The binder covers a largely nonpolar stretch of an AraC family ligand binding domain-containing protein from Streptomyces, made of several strands and nearby loops, with a few charged residues at its border. Two binder helices lie across this surface, and the binder's tail pairs with one of the strands.

Target sequence: MSQTGHPYAALTAVFVGDFTMPRGVKFATHQHPVHQLAWSAKGLLRIRTDSGSWLLPPSLALWIPAGLPHATEAEGDTVMRSPYVDPARCPESAAWTEPTVLAVGPSCAP

Starting binder, 63 residues: MKDKEKEVAKDLIEFLKDAKENLEKNSKANKISSKTRRALISILSFLLDALESGEYIYVKNFP

All structures here are modeled, so every effect on binding is a prediction rather than a measurement. Each mutant is built on and compared with the template, the best design so far.

The mutant K4N, A39M, L47Q ranks about level with the template. In the first helix, Asn4 replaces a lysine that sat near the like charge of target Arg81, and hydrogen-bonds to target Asp18. In the second, Met39 extends from target Trp96 to Glu92 and Ser93, while Gln47 keeps target Pro83 and Val85 but loses Val14. Gains and losses may cancel.

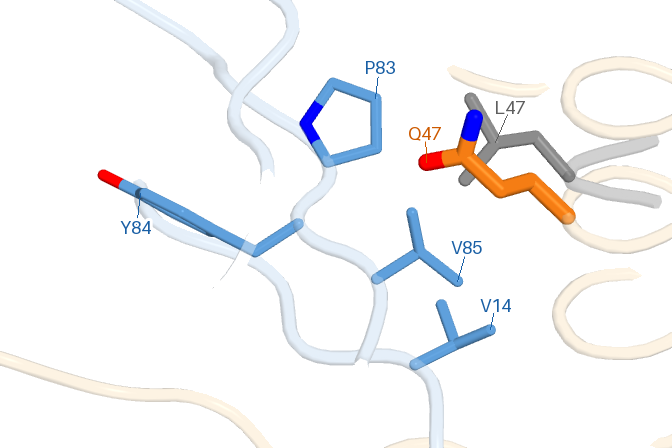
L47Q beside target Val14, Pro83 and Val85, with the old side chain gray, the new one orange and target residues blue. Only one of the repeated predictions is pictured each time, with dashes for its possible hydrogen bonds; the text counts only contacts that most of the models share.

With A39Q, Y56L and N61D, the ranking hardly moves. Gln39 adds target Glu92 to its Trp96 contact. In the tail, the smaller Leu56 holds target Val14 but releases Val16, and Asp61 trades a backbone hydrogen bond with target Asp18 for a bond to Tyr8.

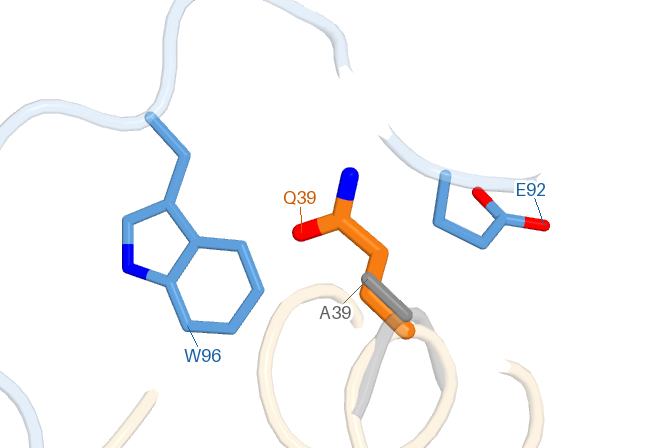
A39Q with target Glu92 and Trp96.

L12W with F15I ranks far lower. Trp12 leaves target Val16 and meets Leu37 and Arg81, while Ile15 keeps target Trp39 and Val104 but cannot match the phenylalanine's reach to Leu60 and Ala61. Binder Asp11 also loses target Trp39. Extra bulk at one position and a shorter, branched residue at the other plausibly spoil the first helix's fit.

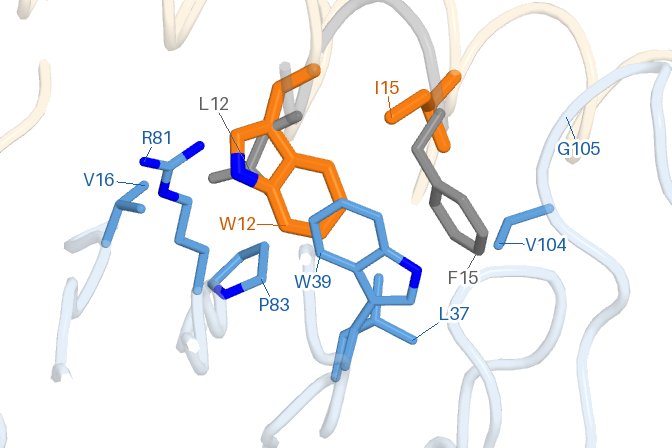
L12W and F15I amid target Val16, Leu37, Trp39, Arg81, Pro83 and Val104.

Combining N22F, L51W and I57F puts the mutant far lower than the template. Phe22 rests against target Val104 and Gly105 but cannot make the asparagine's hydrogen bond to the Ala103 backbone. Trp51 leans more fully on target Val16, and Phe57 preserves the strand pairing while losing target Thr12. The three large rings may crowd the interface, though none can be blamed individually.

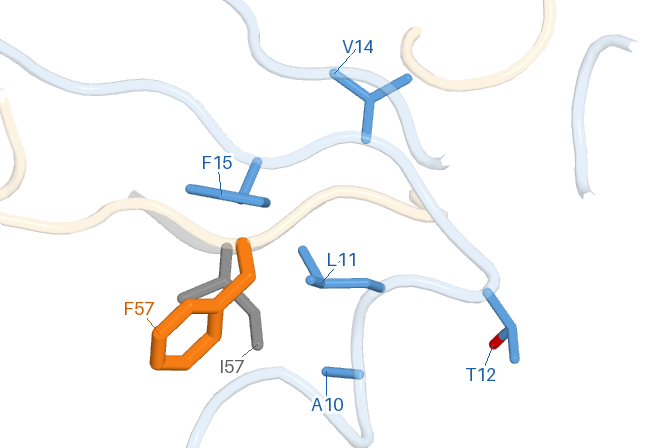
I57F near target Thr12, Val14 and Phe15.

A39V and F46S leave the rank essentially unchanged. Val39 moves from target Trp96 to Glu92 and Ser93. Ser46 gives up the ring's contacts with target Ala13, Val14 and Val85, but hydrogen-bonds to Arg89, which may compensate for the lost nonpolar surface.

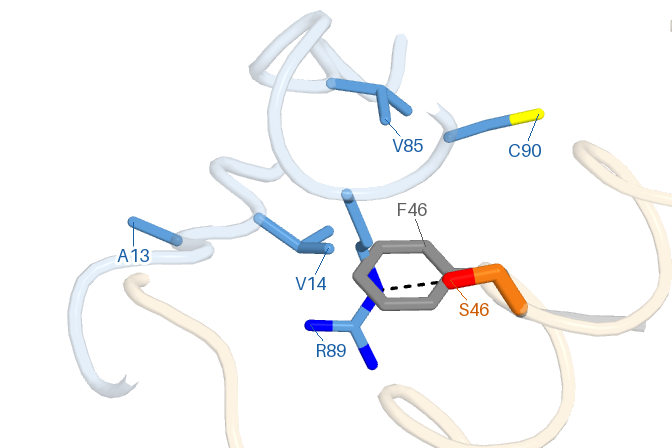
F46S with target Ala13, Val14, Val85 and Arg89.

The R38V, L51N mutant ranks lower. Arg38 only grazed target Glu92, as Leu51 did target Val16, and neither replacement keeps a lasting contact. Binder Ala39, Phe46 and Ala50 lose target Trp96, Ala13 and Val14, respectively. The edited residues' own contacts explain little; the second helix may sit less well.

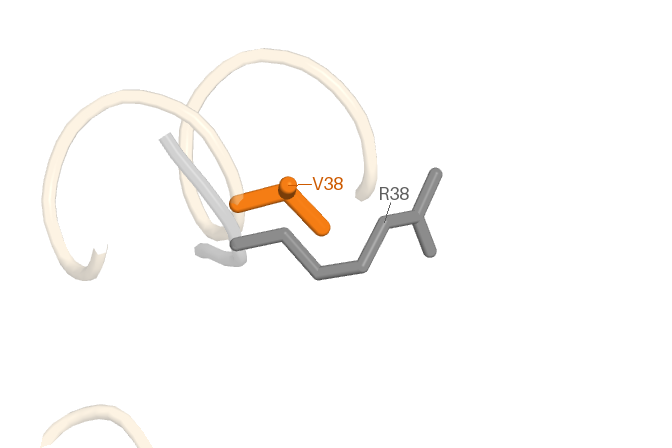
R38V, with no target residue close enough to draw.

S42E together with Y56F ranks higher and becomes the template. Ser42 hardly reached target Glu92, whereas the longer Glu42 hydrogen-bonds to target Ser93. Phe56 covers target Val14 and Val16 as the tyrosine did, without a hydroxyl that could be costly near nonpolar side chains. Either edit could account for the gain.

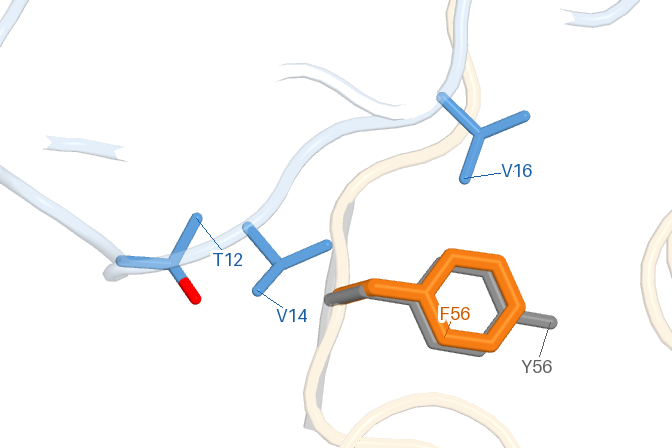
Y56F beside target Thr12, Val14 and Val16.

Adding E14R and F62L makes no real difference to the rank. Binder position 14 has no persistent target partner with either charge. Leu62 retains the phenylalanine's contact with target Phe19 and adds Tyr84, suggesting that an aromatic ring is optional here.

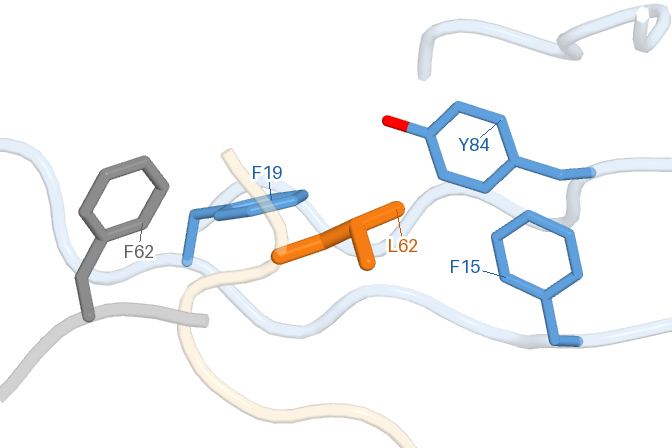
F62L near target Phe15, Phe19 and Tyr84, with the old binder laid onto the new pose.

F15V with E42M ranks lower. Val15 still touches target Trp39 and Val104 but, much like isoleucine earlier, falls short of Ser59, Leu60 and Ala61. Met42 lies against target Glu92 without the bond to Ser93. Both losses could contribute.

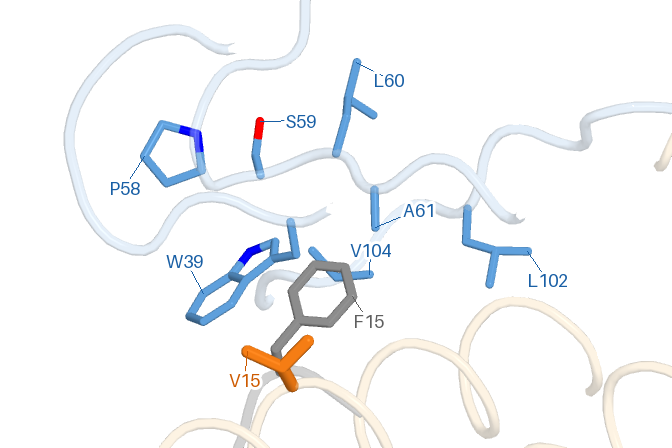
F15V with target Trp39, Ser59, Leu60, Ala61 and Val104.

The combination E7W, L12V, L47R ranks far lower, and the binder shifts on the target. Trp7 forfeits the salt bridge to target Arg81. Val12 loses target Trp39 and only skims Val16 and Pro83. Arg47 leaves target Pro83 and bonds to the backbone of Thr12 and Ala13. A gap under the first helix and a charge beside target Val14 and Val85 are both plausible costs.

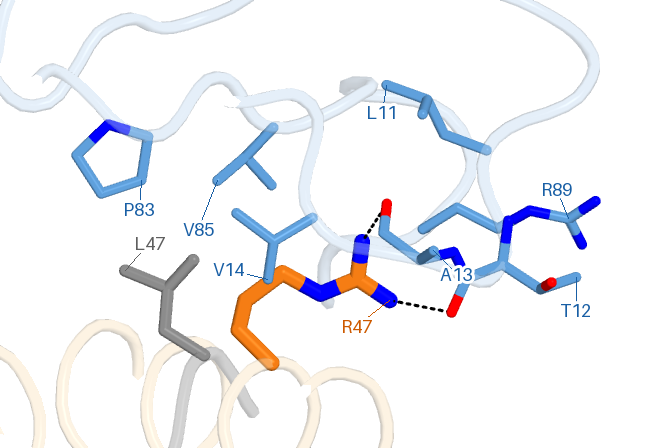
L47R with target Thr12, Ala13, Val14, Pro83 and Val85.

L40M and Y58Q rank alongside the template. Met40 meets the same target residues as leucine, Trp63, Trp96, Thr100 and Leu102, as befits a similar nonpolar side chain. Gln58 loses the tyrosine's hydrogen bond and close contact with target Asp18, but binder Lys4 forms a salt bridge there, perhaps offsetting the loss.

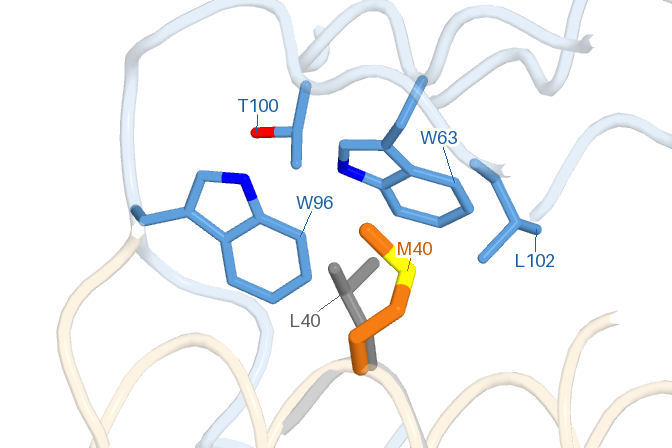
L40M among target Trp63, Trp96, Thr100 and Leu102.

A mutant carrying L23F, I43W and L47Y ranks lower. Phe23 closes in on target Leu102. Trp43 keeps target Trp63 but swaps Ala94 and Trp96 for His35, Cys90 and Ser93. Tyr47 adds target Trp63, Tyr84 and a hydrogen bond to the Pro83 backbone. Meanwhile binder Leu40 loses target Leu102, so the larger rings may be displacing the helix despite their added contacts.

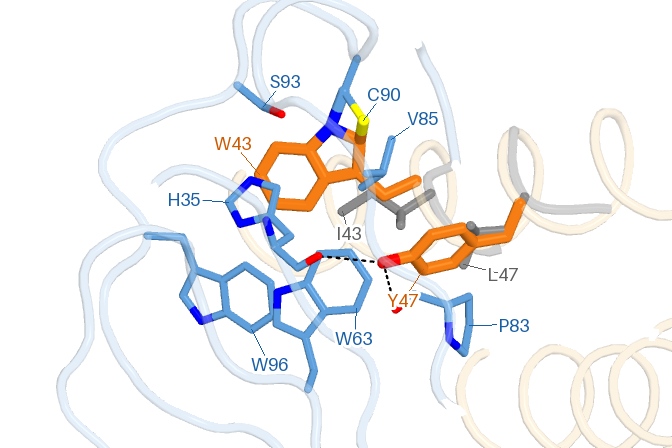
I43W and L47Y with target His35, Trp63, Pro83, Val85, Cys90 and Trp96.

V8R paired with L12W also ranks lower. Arg8 loses the valine's contact with target Arg81, possibly through charge repulsion. Trp12 spreads onto target Gly17, Asp18, Arg81 and Ser82, while binder Asp11 loses both target Trp39 and its salt bridge to Arg81. Again, tryptophan at 12 appears to disturb its neighbor.

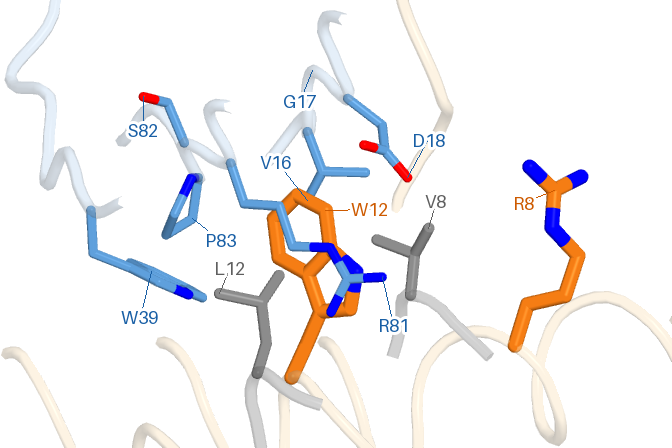
L12W and V8R near target Val16, Asp18, Trp39, Arg81 and Pro83.

The rank holds steady with A19L, N22V and L40M. Leu19 lies against target Leu102, Ala103 and Val104, a patch the alanine scarcely reached. Val22 gives up the hydrogen bond to target Ala103, though binder Asn30 now makes one, and Met40 loses target Thr100. Better filling at 19 may balance small losses elsewhere.

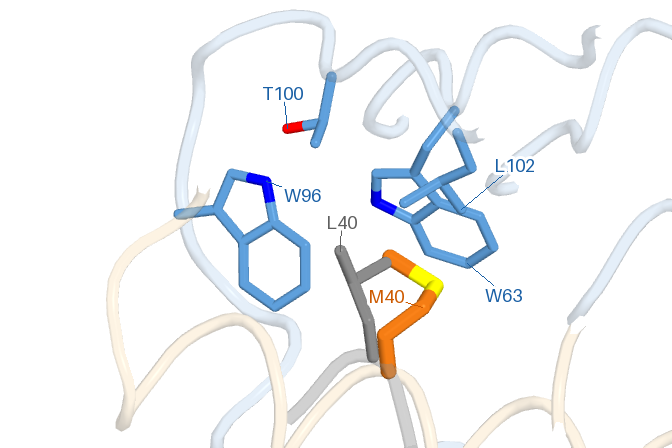
L40M beside target Trp63, Trp96, Thr100 and Leu102.

F15M, A19L and N61E produce a mutant that ranks higher and takes over as the template. Met15 keeps target Trp39 and Val104 and exchanges Ser59, Leu60 and Ala61 for Leu37. Leu19 now touches target Leu37 and Leu102, while Glu61, like the asparagine, only brushes the target. Binder Lys4 gains a salt bridge to target Asp18. Flexible methionine may let Leu19 settle beside it, although no edit is tested alone.

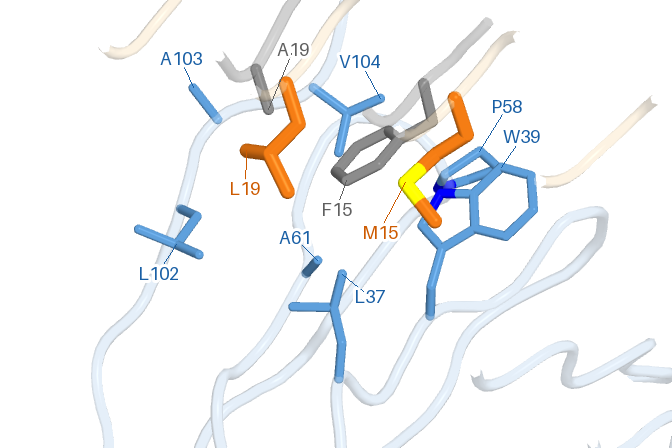
F15M and A19L with target Leu37, Trp39, Ala61, Leu102 and Val104.

M15Q with L16Y ranks far lower. Gln15 stays by target Trp39 and Val104 but loses Leu37, as does binder Leu19. Tyr16 presses against target Leu37 and Pro83, which the leucine only grazed. Glutamine is close to methionine in length, so its polar amide may be the problem, or the tyrosine may wedge the helix away.

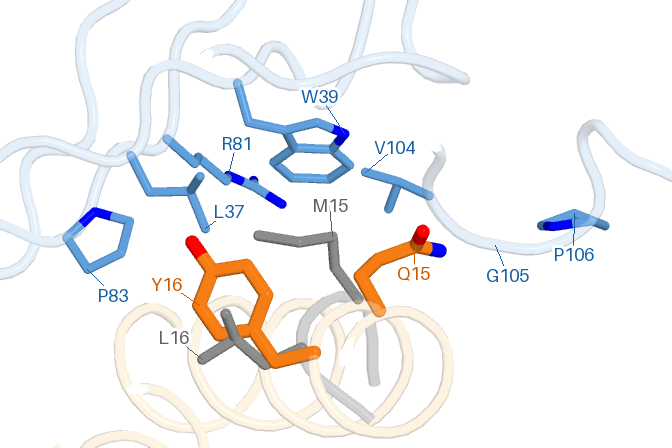
M15Q and L16Y near target Leu37, Trp39, Pro83 and Val104.

The best design overall carries F15M, A19L, S42E, Y56F and N61E. It ranks higher than the start, and its interface is predicted with confidence.

Final binder: MKDKEKEVAKDLIEMLKDLKENLEKNSKANKISSKTRRALIEILSFLLDALESGEFIYVKEFP

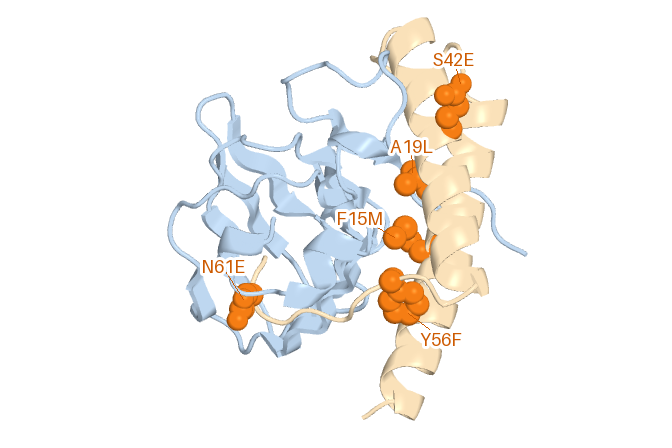
The final complex, with the target pale blue, the binder pale orange and side chains that differ from the start as orange spheres.

The predictions favor well-fitted nonpolar side chains over sheer bulk, bearing in mind that every edit came with others. In the binder's first helix, they favor Leu12 against target Val16 and Trp39, a long nonpolar residue at 15 (methionine or phenylalanine) against target Trp39 and Val104, and, alongside methionine, Leu19 against target Leu37 and Leu102. Around these, binder Lys4 and Asp11 form salt bridges to target Asp18 and Arg81, and Asn22 bonds to the target backbone.

In the second helix, the models favor leucine or methionine at 40 and isoleucine at 43 by target Trp63, and leucine at 47 over target Val14, Pro83 and Val85. Glutamate suits 42, although in the final model it rests against target Pro91 instead of bonding to Ser93. The tail should keep its backbone pairing with target Val14 and Val16, with Phe56 covering their side chains. Binder positions 14, 39 and 62 look tolerant, and serine at 46 or glutamine at 47 can be accommodated.

The substitutions to avoid, on these predictions, are those seen in lower-ranking mutants: tryptophan or valine at 12, short branched or polar residues at 15, arginine at 8 or 47, replacement of Leu51, and added large rings at 16, 22, 43, 47 or 57.